# Designing a minibinder for a Lysobacter ruishenii antitoxin domain

The target is the Antitoxin Xre/MbcA/ParS-like toxin-binding domain-containing protein from Lysobacter ruishenii.

Target sequence: MDGADGTASEVAPGEVLAKAVGRAAAWLGLSDQELLQALELQAPSGELEAGSTAWHSALSLIHLAYRLEHLAGDQHGAQQWLRGSNVGLGRPPIERLVEPGGASALLDYTHTFYR

Starting binder: SPSTESMKRFMSKIFDPEDVVAFALILLEEMRERDEDGDDDDDRTRSLRFVAEMAEAVEKVLKEEE

This is the structural model for those sequences.
């Protein structure tokens, strides 16, 4: 056996999550600064610390991207939803997203529409 | 509610194939740690349920590859 030589690699969980949330953010059309704010980070990081605020915010943001795809129907619709006026929130959702706890708050908000 | 096929399509947009197993392990550990808290935070519970569904979809794909 062994076609596995050199293919077994250790993948750090924090690097996996950092890469995934970066792609979710890009899919949603977030700028680098908006992503840093949503994760409550001061600077870009290639690895998120388990249990940190950024780690939990990243999981929430990935979940939000999935939900918005279904609610809005496609990527463009999800991006428009984030930046357009929103009567229920009283401001564009992107403004809430970049505040502390924003991804989790938007998940809670959209839950009432996902019924 | 998400289906396995919908979740698989979403995962293909966000994850490199080599990262999928590692992500599933992140999700399973988060679900395990959070299940012990009870119902003191509905948003957190919903996020963990979503995460568990992703982990189940990944595990199912890996078993089918065997």
């Amino acid at each position: 056996m062994d076609g596995a030589d050199g293919t077994a690699s250790e993948v750090a969980p924090g690097e996996v999550l950092a890469k995934a949330v970066g792609r979710a953010a890009a899919w949603l059309g977030l700028s680098d600064q908006e992503l840093l704010q949503a994760l409550e980070l001061q600077a870009p990081s290639g690895e998120l610390e388990a249990g940190s605020t950024a780690w939990h915010s990243a999981l929430s943001l990935i979940h939000l991207a999935y939900r918005l795809e279904h609610l809005a129907g496609d990527q463009h619709g999800a991006q428009q939803w984030l930046r357009g006026s929103n009567v229920g929130l009283g401001r564009p959702p992107i403004e809430r997203l970049v505040e502390p706890g924003g991804a989790s708050a938007l998940l809670d908000y959209t839950h009432t529409f996902y019924r | 509610s998400p289906s396995t096929e919908s979740m698989k399509r979403f995962m293909s947009k966000i994850f490199d194939p080599e990262d999928v197993v590692a992500f599933a392990l992140i999700l399973l550990e988060e679900m395990r740690e959070r299940d012990e808290d009870g119902d003191d935070d509905d948003d957190r519970t919903r996020s963990l349920r979503f995460v568990a569904e992703m982990a189940e979809a990944v595990e199912k794909v890996l078993k089918e590859e065997e």

All structures and outcomes here come from computational prediction, not from measurement.

## S6A/D16S/E30K

The predicted binding outlook for S6A/D16S/E30K is negative against the starting design, our first reference. No reliable pose emerges, so only the old contacts offer clues. Binder S6 hydrogen-bonds to target H70, binder D16 forms salt bridges with target K19 and R23, and binder E30 hydrogen-bonds to target W55. Shortening side chains and reversing a charge plausibly disrupts this pairing.

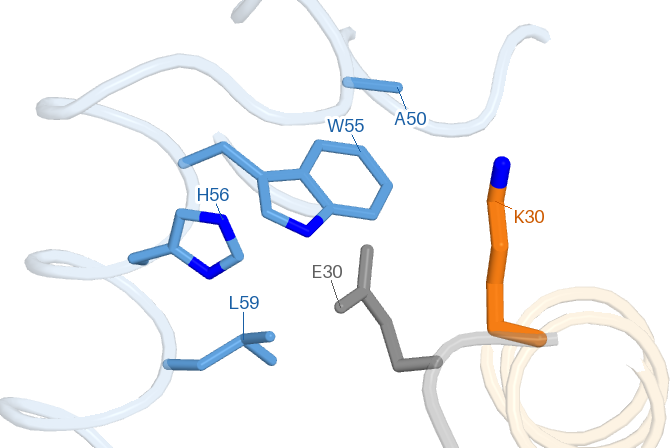
E30K is shown near target W55, H56 and L59, with the old side chain gray, the new one orange and target residues blue. In every panel, a dashed line is a polar contact in that particular model; the text follows the consensus of the predictions, so the two can differ.

## F10K/K13Y/I26L

The binder bearing F10K/K13Y/I26L is predicted to hold the target less well than the reference, and its placement is uncertain. Lysine puts a charge where binder F10 rests on target I62, A65 and Y66, while tyrosine cannot reproduce binder K13's salt bridge to target E69. I26L, facing target P13 and W55, is chemically milder.

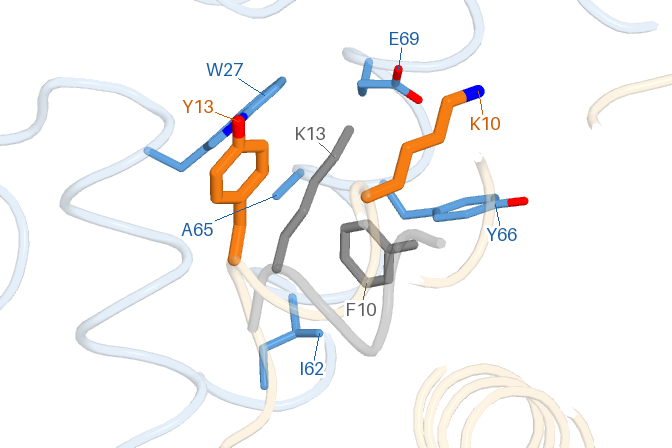
F10K and K13Y are shown with target W27, I62, A65, Y66 and E69.

## I14P/E18D/F23L

With I14P/E18D/F23L, predicted affinity falls sharply and no dependable pose remains. In the reference, binder I14 lies against target A20, R23 and A24, and its backbone hydrogen-bonds to that arginine. Proline may distort this end of the first helix. F23L also shrinks a contact with target V16 and L59, whereas binder E18 only grazes the target.

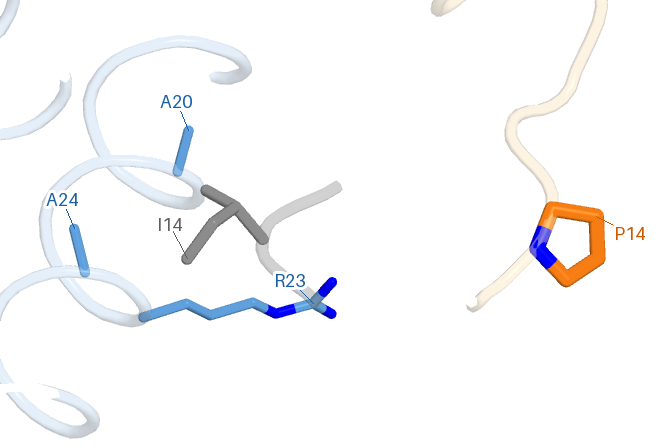
I14P is overlaid on the earlier pose, beside target A20, R23 and A24.

## S1M/M7L/I14Q

At first pass, S1M/M7L/I14Q seems to hurt predicted binding badly, again without a trustworthy pose. Binder S1 has no stable contact to lose, but M7 leans on target Y66. Glutamine at binder position 14 brings a polar amide to target A20 and A24, likely a poor match for their methyl groups.

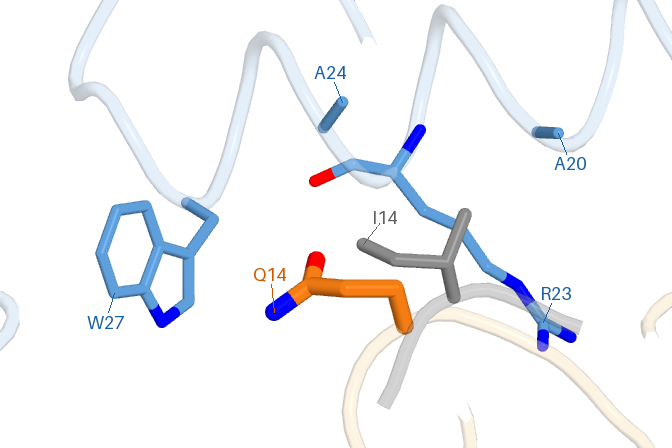
I14Q is shown with target A20, R23, A24 and W27.

## S6R/A22T/D43F

Given S6R/A22T/D43F, the binder is expected to bind more strongly, and this variant becomes the reference. Binder R6 keeps the hydrogen bond to target H70 and adds packing against it and Y66. Binder T22 fills out against target P13 and V16, where alanine made little contact. D43F removes a negative charge near target D108, probably easing repulsion, though the ring finds no steady partner. Elsewhere, binder E53 gains a hydrogen bond to target Y66. Any of the mutations could contribute.

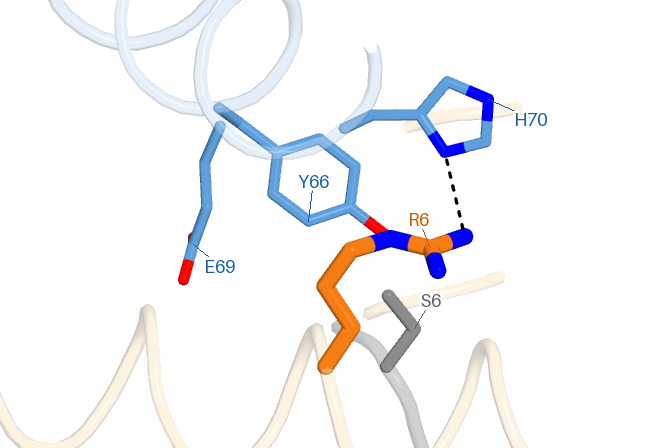
S6R is shown with target Y66, E69 and H70.

## S3E/E30A/R44L

For S3E/E30A/R44L, the computed outlook is unfavorable. In the reference, binder E30 hydrogen-bonds to target H56 and rests on L59; alanine scarcely reaches the leucine and cannot make that bond. Binder positions 3 and 44 have little or no target contact either way, making E30A the likeliest cause.

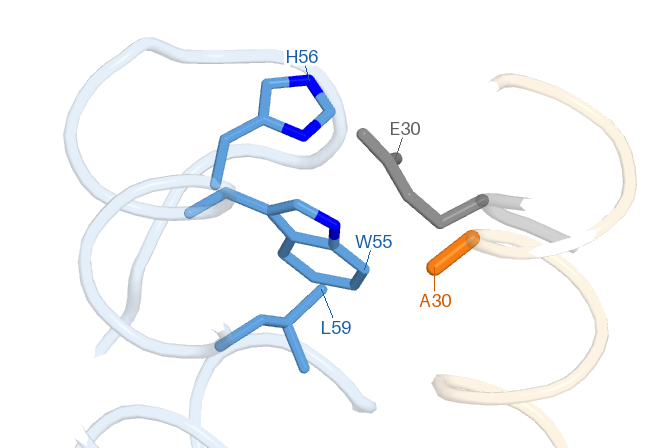
E30A is shown with target W55, H56 and L59.

## M31V/V51S/A52G

The M31V/V51S/A52G binder is modelled as gripping less well than the reference. None of these positions steadily touches the target, so direct contacts do not explain the result. Serine and glycine may loosen the binder's third helix, consistent with its F50 and E53 losing contacts to target Y66.

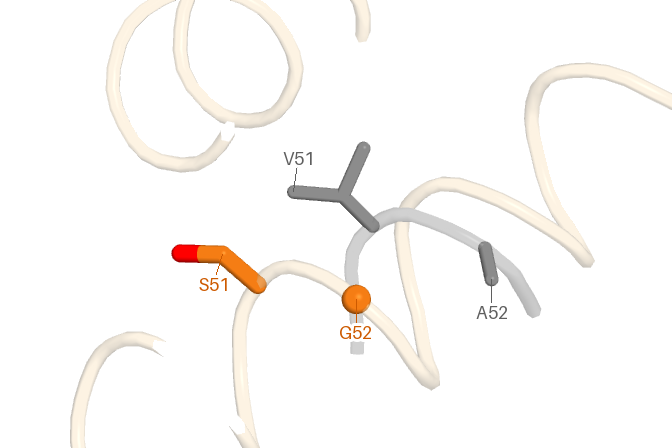
V51S and A52G are shown with the old binder overlaid on the new pose and no target residue close enough to draw.

## S3E/K13R/D42P

Introducing S3E/K13R/D42P raises predicted affinity, giving a new reference. Binder K13 only brushes the target in the previous reference, but arginine lies against target W27 and forms a salt bridge with E69. Its flat, charged tip suits an aromatic ring beside an acid. Binder E3 and P42 add no direct contact, so K13R is the most plausible contributor, though it is not tested alone.

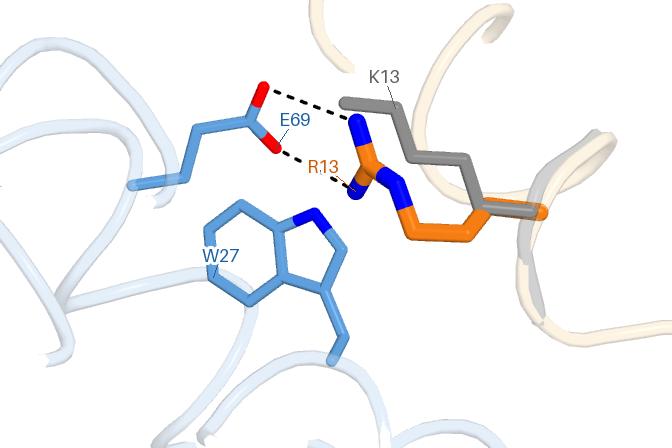
K13R is shown with target W27 and E69.

## R9M/L27F/F50W

A first look at R9M/L27F/F50W suggests a large loss in predicted binding. Binder position 9 gives up a faint contact with target E69. Binder F27 adds target H63 to its L59 contact, and binder W50 still meets target H63 and Y66. Yet binder R46 loses its hold on target L107 and D108. The bulkier rings may crowd the interface and displace their neighbors.

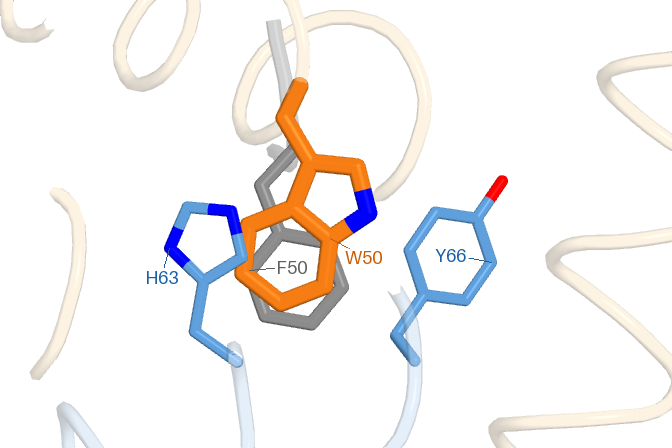
F50W is shown with target H63 and Y66.

## F10G/I14V/T22V

Edited by F10G/I14V/T22V, the binder is predicted to bind far less strongly. Glycine abandons the hydrophobic patch of target I62, A65 and Y66, and may also destabilize the first helix. Binder V14 keeps its backbone bond to target R23 but no longer packs against it. T22V preserves its contacts, so the missing phenylalanine is the leading suspect.

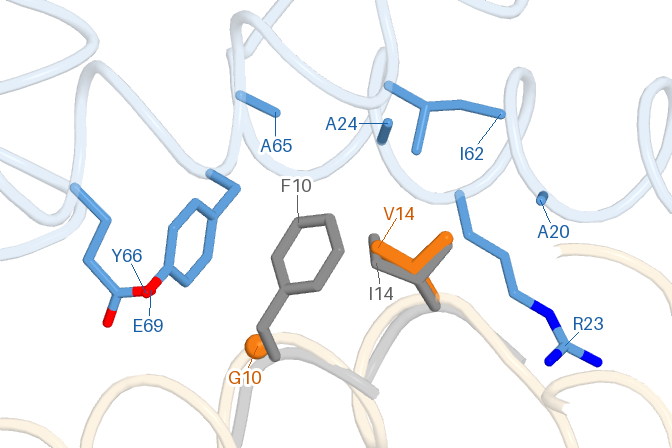
I14V and F10G are shown with target A20, R23, A24, I62, A65, Y66 and E69.

## F10L/R13E/F23L

The predicted outlook for F10L/R13E/F23L is strongly negative. Binder L10 loses target I62 and A65, while binder L23 shifts from target L17, L59 and I62 to V16 and A20. Leucine is hydrophobic but apparently cannot fill the space these rings occupy. Binder E13 hydrogen-bonds to target W27 but forfeits the salt bridge with E69.

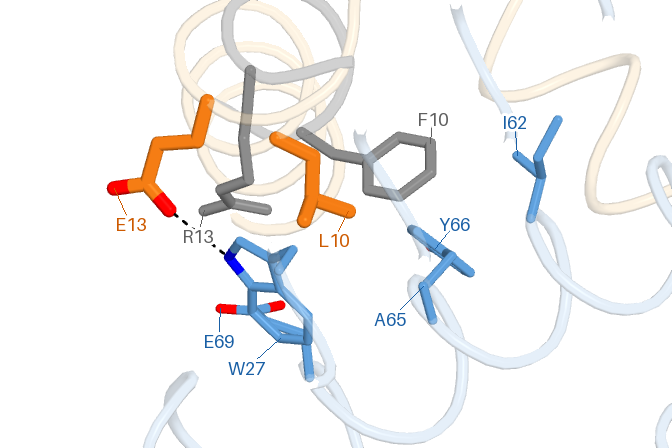
F10L and R13E are shown with target W27, I62, A65, Y66 and E69.

## F15Y/F50W/E53P

Carrying F15Y/F50W/E53P, the binder is expected to adhere much less well than the reference. Binder Y15 leaves target A20, and binder W50 trades target Y66 for H111. Proline at binder position 53 removes the hydrogen bond to target Y66 and may kink the third helix.

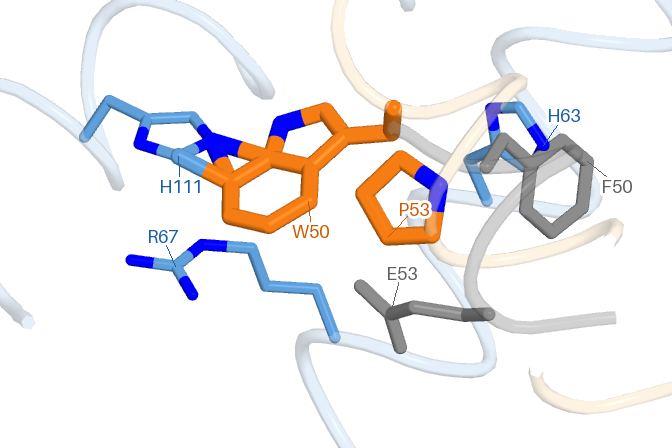
F50W and E53P are shown near target H63, R67 and H111, with the old binder overlaid on the new pose.

## R13V/F15M/I26V

With R13V/F15M/I26V in place, computed affinity drops. Binder V13 still touches target W27 but has no charge to offer E69. Binder M15 loses target A20, and the shorter binder V26 no longer reaches target L59. Binder I14 also loses its backbone bond to target R23, so the cost may be spread across several sites.

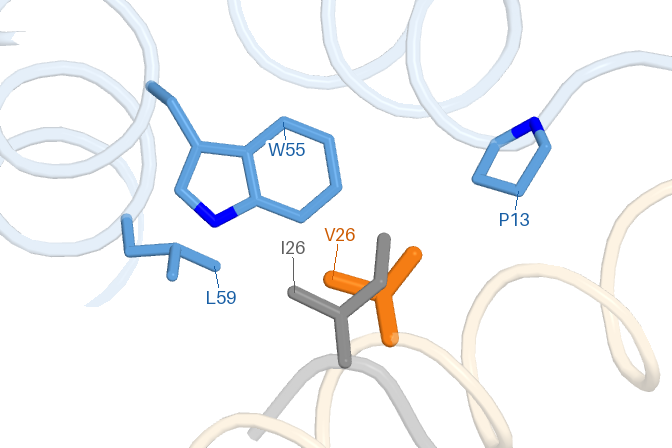
I26V is shown with target P13, W55 and L59.

## R13E/F23S/L27T

On a quick read, R13E/F23S/L27T appears very damaging to predicted binding, and the pose cannot be established. Binder E13 would bring a like charge toward target E69. Serine and threonine replace the binder's hydrophobic cover over target L17, L59 and I62 with small polar groups, probably leaving that surface poorly packed.

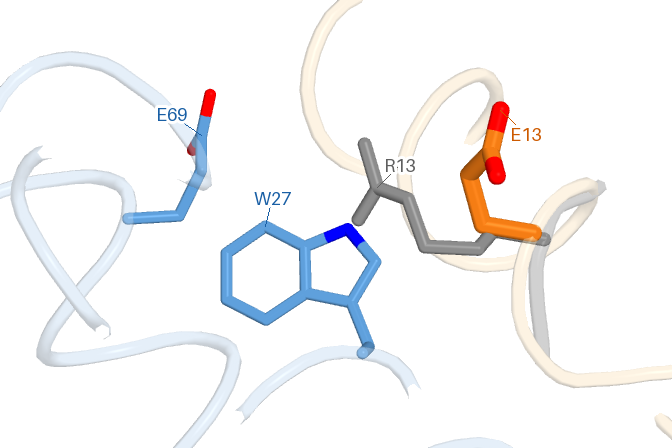
R13E is shown with target W27 and E69.

## I26L/L27M/R46M

With I26L/L27M/R46M, the binder should bind more strongly according to the prediction, and it becomes the reference. Binder L26 keeps target P13 and W55 while exchanging L59 for L17, and binder M27 maintains contact with target L59. Binder M46 gives up the salt bridge to target D108 but still lies against L107 and H111, suggesting that packing matters more than charge here. I26L also appeared in the weaker F10K/K13Y/I26L variant, whose other mutations may have been responsible.

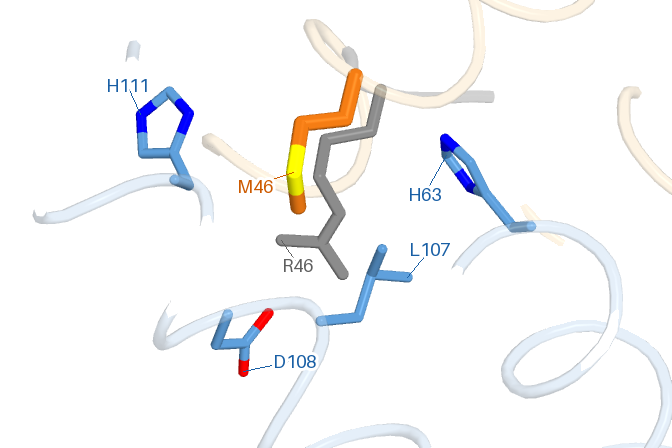
R46M is shown with target H63, L107, D108 and H111.

## L26I/R44L/F50L

The modelled outlook for L26I/R44L/F50L is markedly negative. Binder position 26 returns to its earlier contacts, and position 44 stays off the target. Leucine at binder position 50 loses target H63 and Y66 altogether. Since isoleucine 26 served in earlier references, the missing ring is the likeliest explanation.

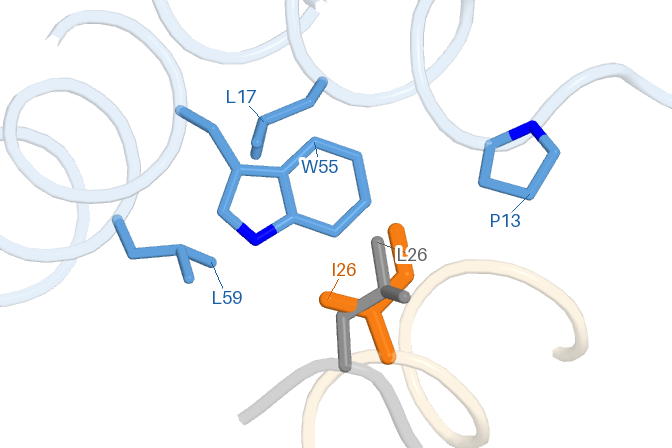
L26I is shown with target P13, L17, W55 and L59.

## The resulting design

The best design combines S6R/A22T/D43F, S3E/K13R/D42P and I26L/L27M/R46M. It is predicted to bind far better than the starting binder, with a confidently modelled interface.

Final binder: SPETERMKRFMSRIFDPEDVVTFALLMLEEMRERDEDGDDDPFRTMSLRFVAEMAEAVEKVLKEEE

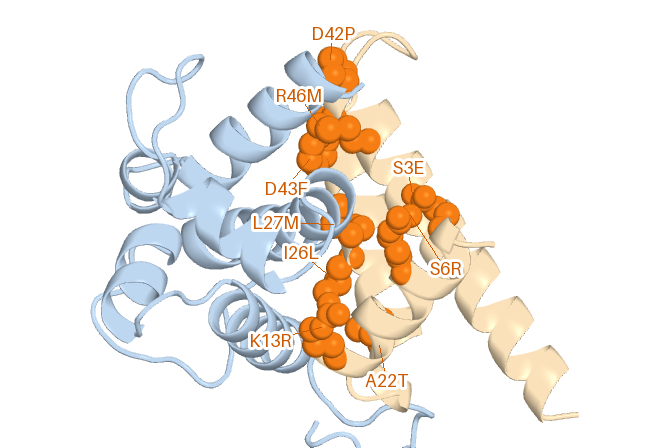
The final complex shows the target in pale blue and the binder in pale orange, with side chains that differ from the start as orange spheres.

## What this target wants from a binder

Because mutations always come in groups, each preference is an inference. The predictions favor phenylalanine at binder position 10 against target I62, A65 and Y66, at 23 against target L17, L59 and I62, and at 50 against target H63 and Y66. Every variant replacing one of these fares worse, even with leucine or, at 50, tryptophan.

Further hydrophobic packing comes from binder I14 and F15 near target A20, binder T22 and L26 near target P13, binder M27 on target L59, and binder P42, F43 and M46 around target L107 and H111.

For polar contacts, the models favor binder R13 by target W27 and E69, binder D16 and D19 by target K19, binder E30 by target H56, and binder E53 by target Y66.

They argue against small or polar residues in the hydrophobic core of the interface, and against acids facing target E69 or D108. Glycine or proline within a helix also warrants caution, although proline is tolerated at binder position 42, near the start of the third helix.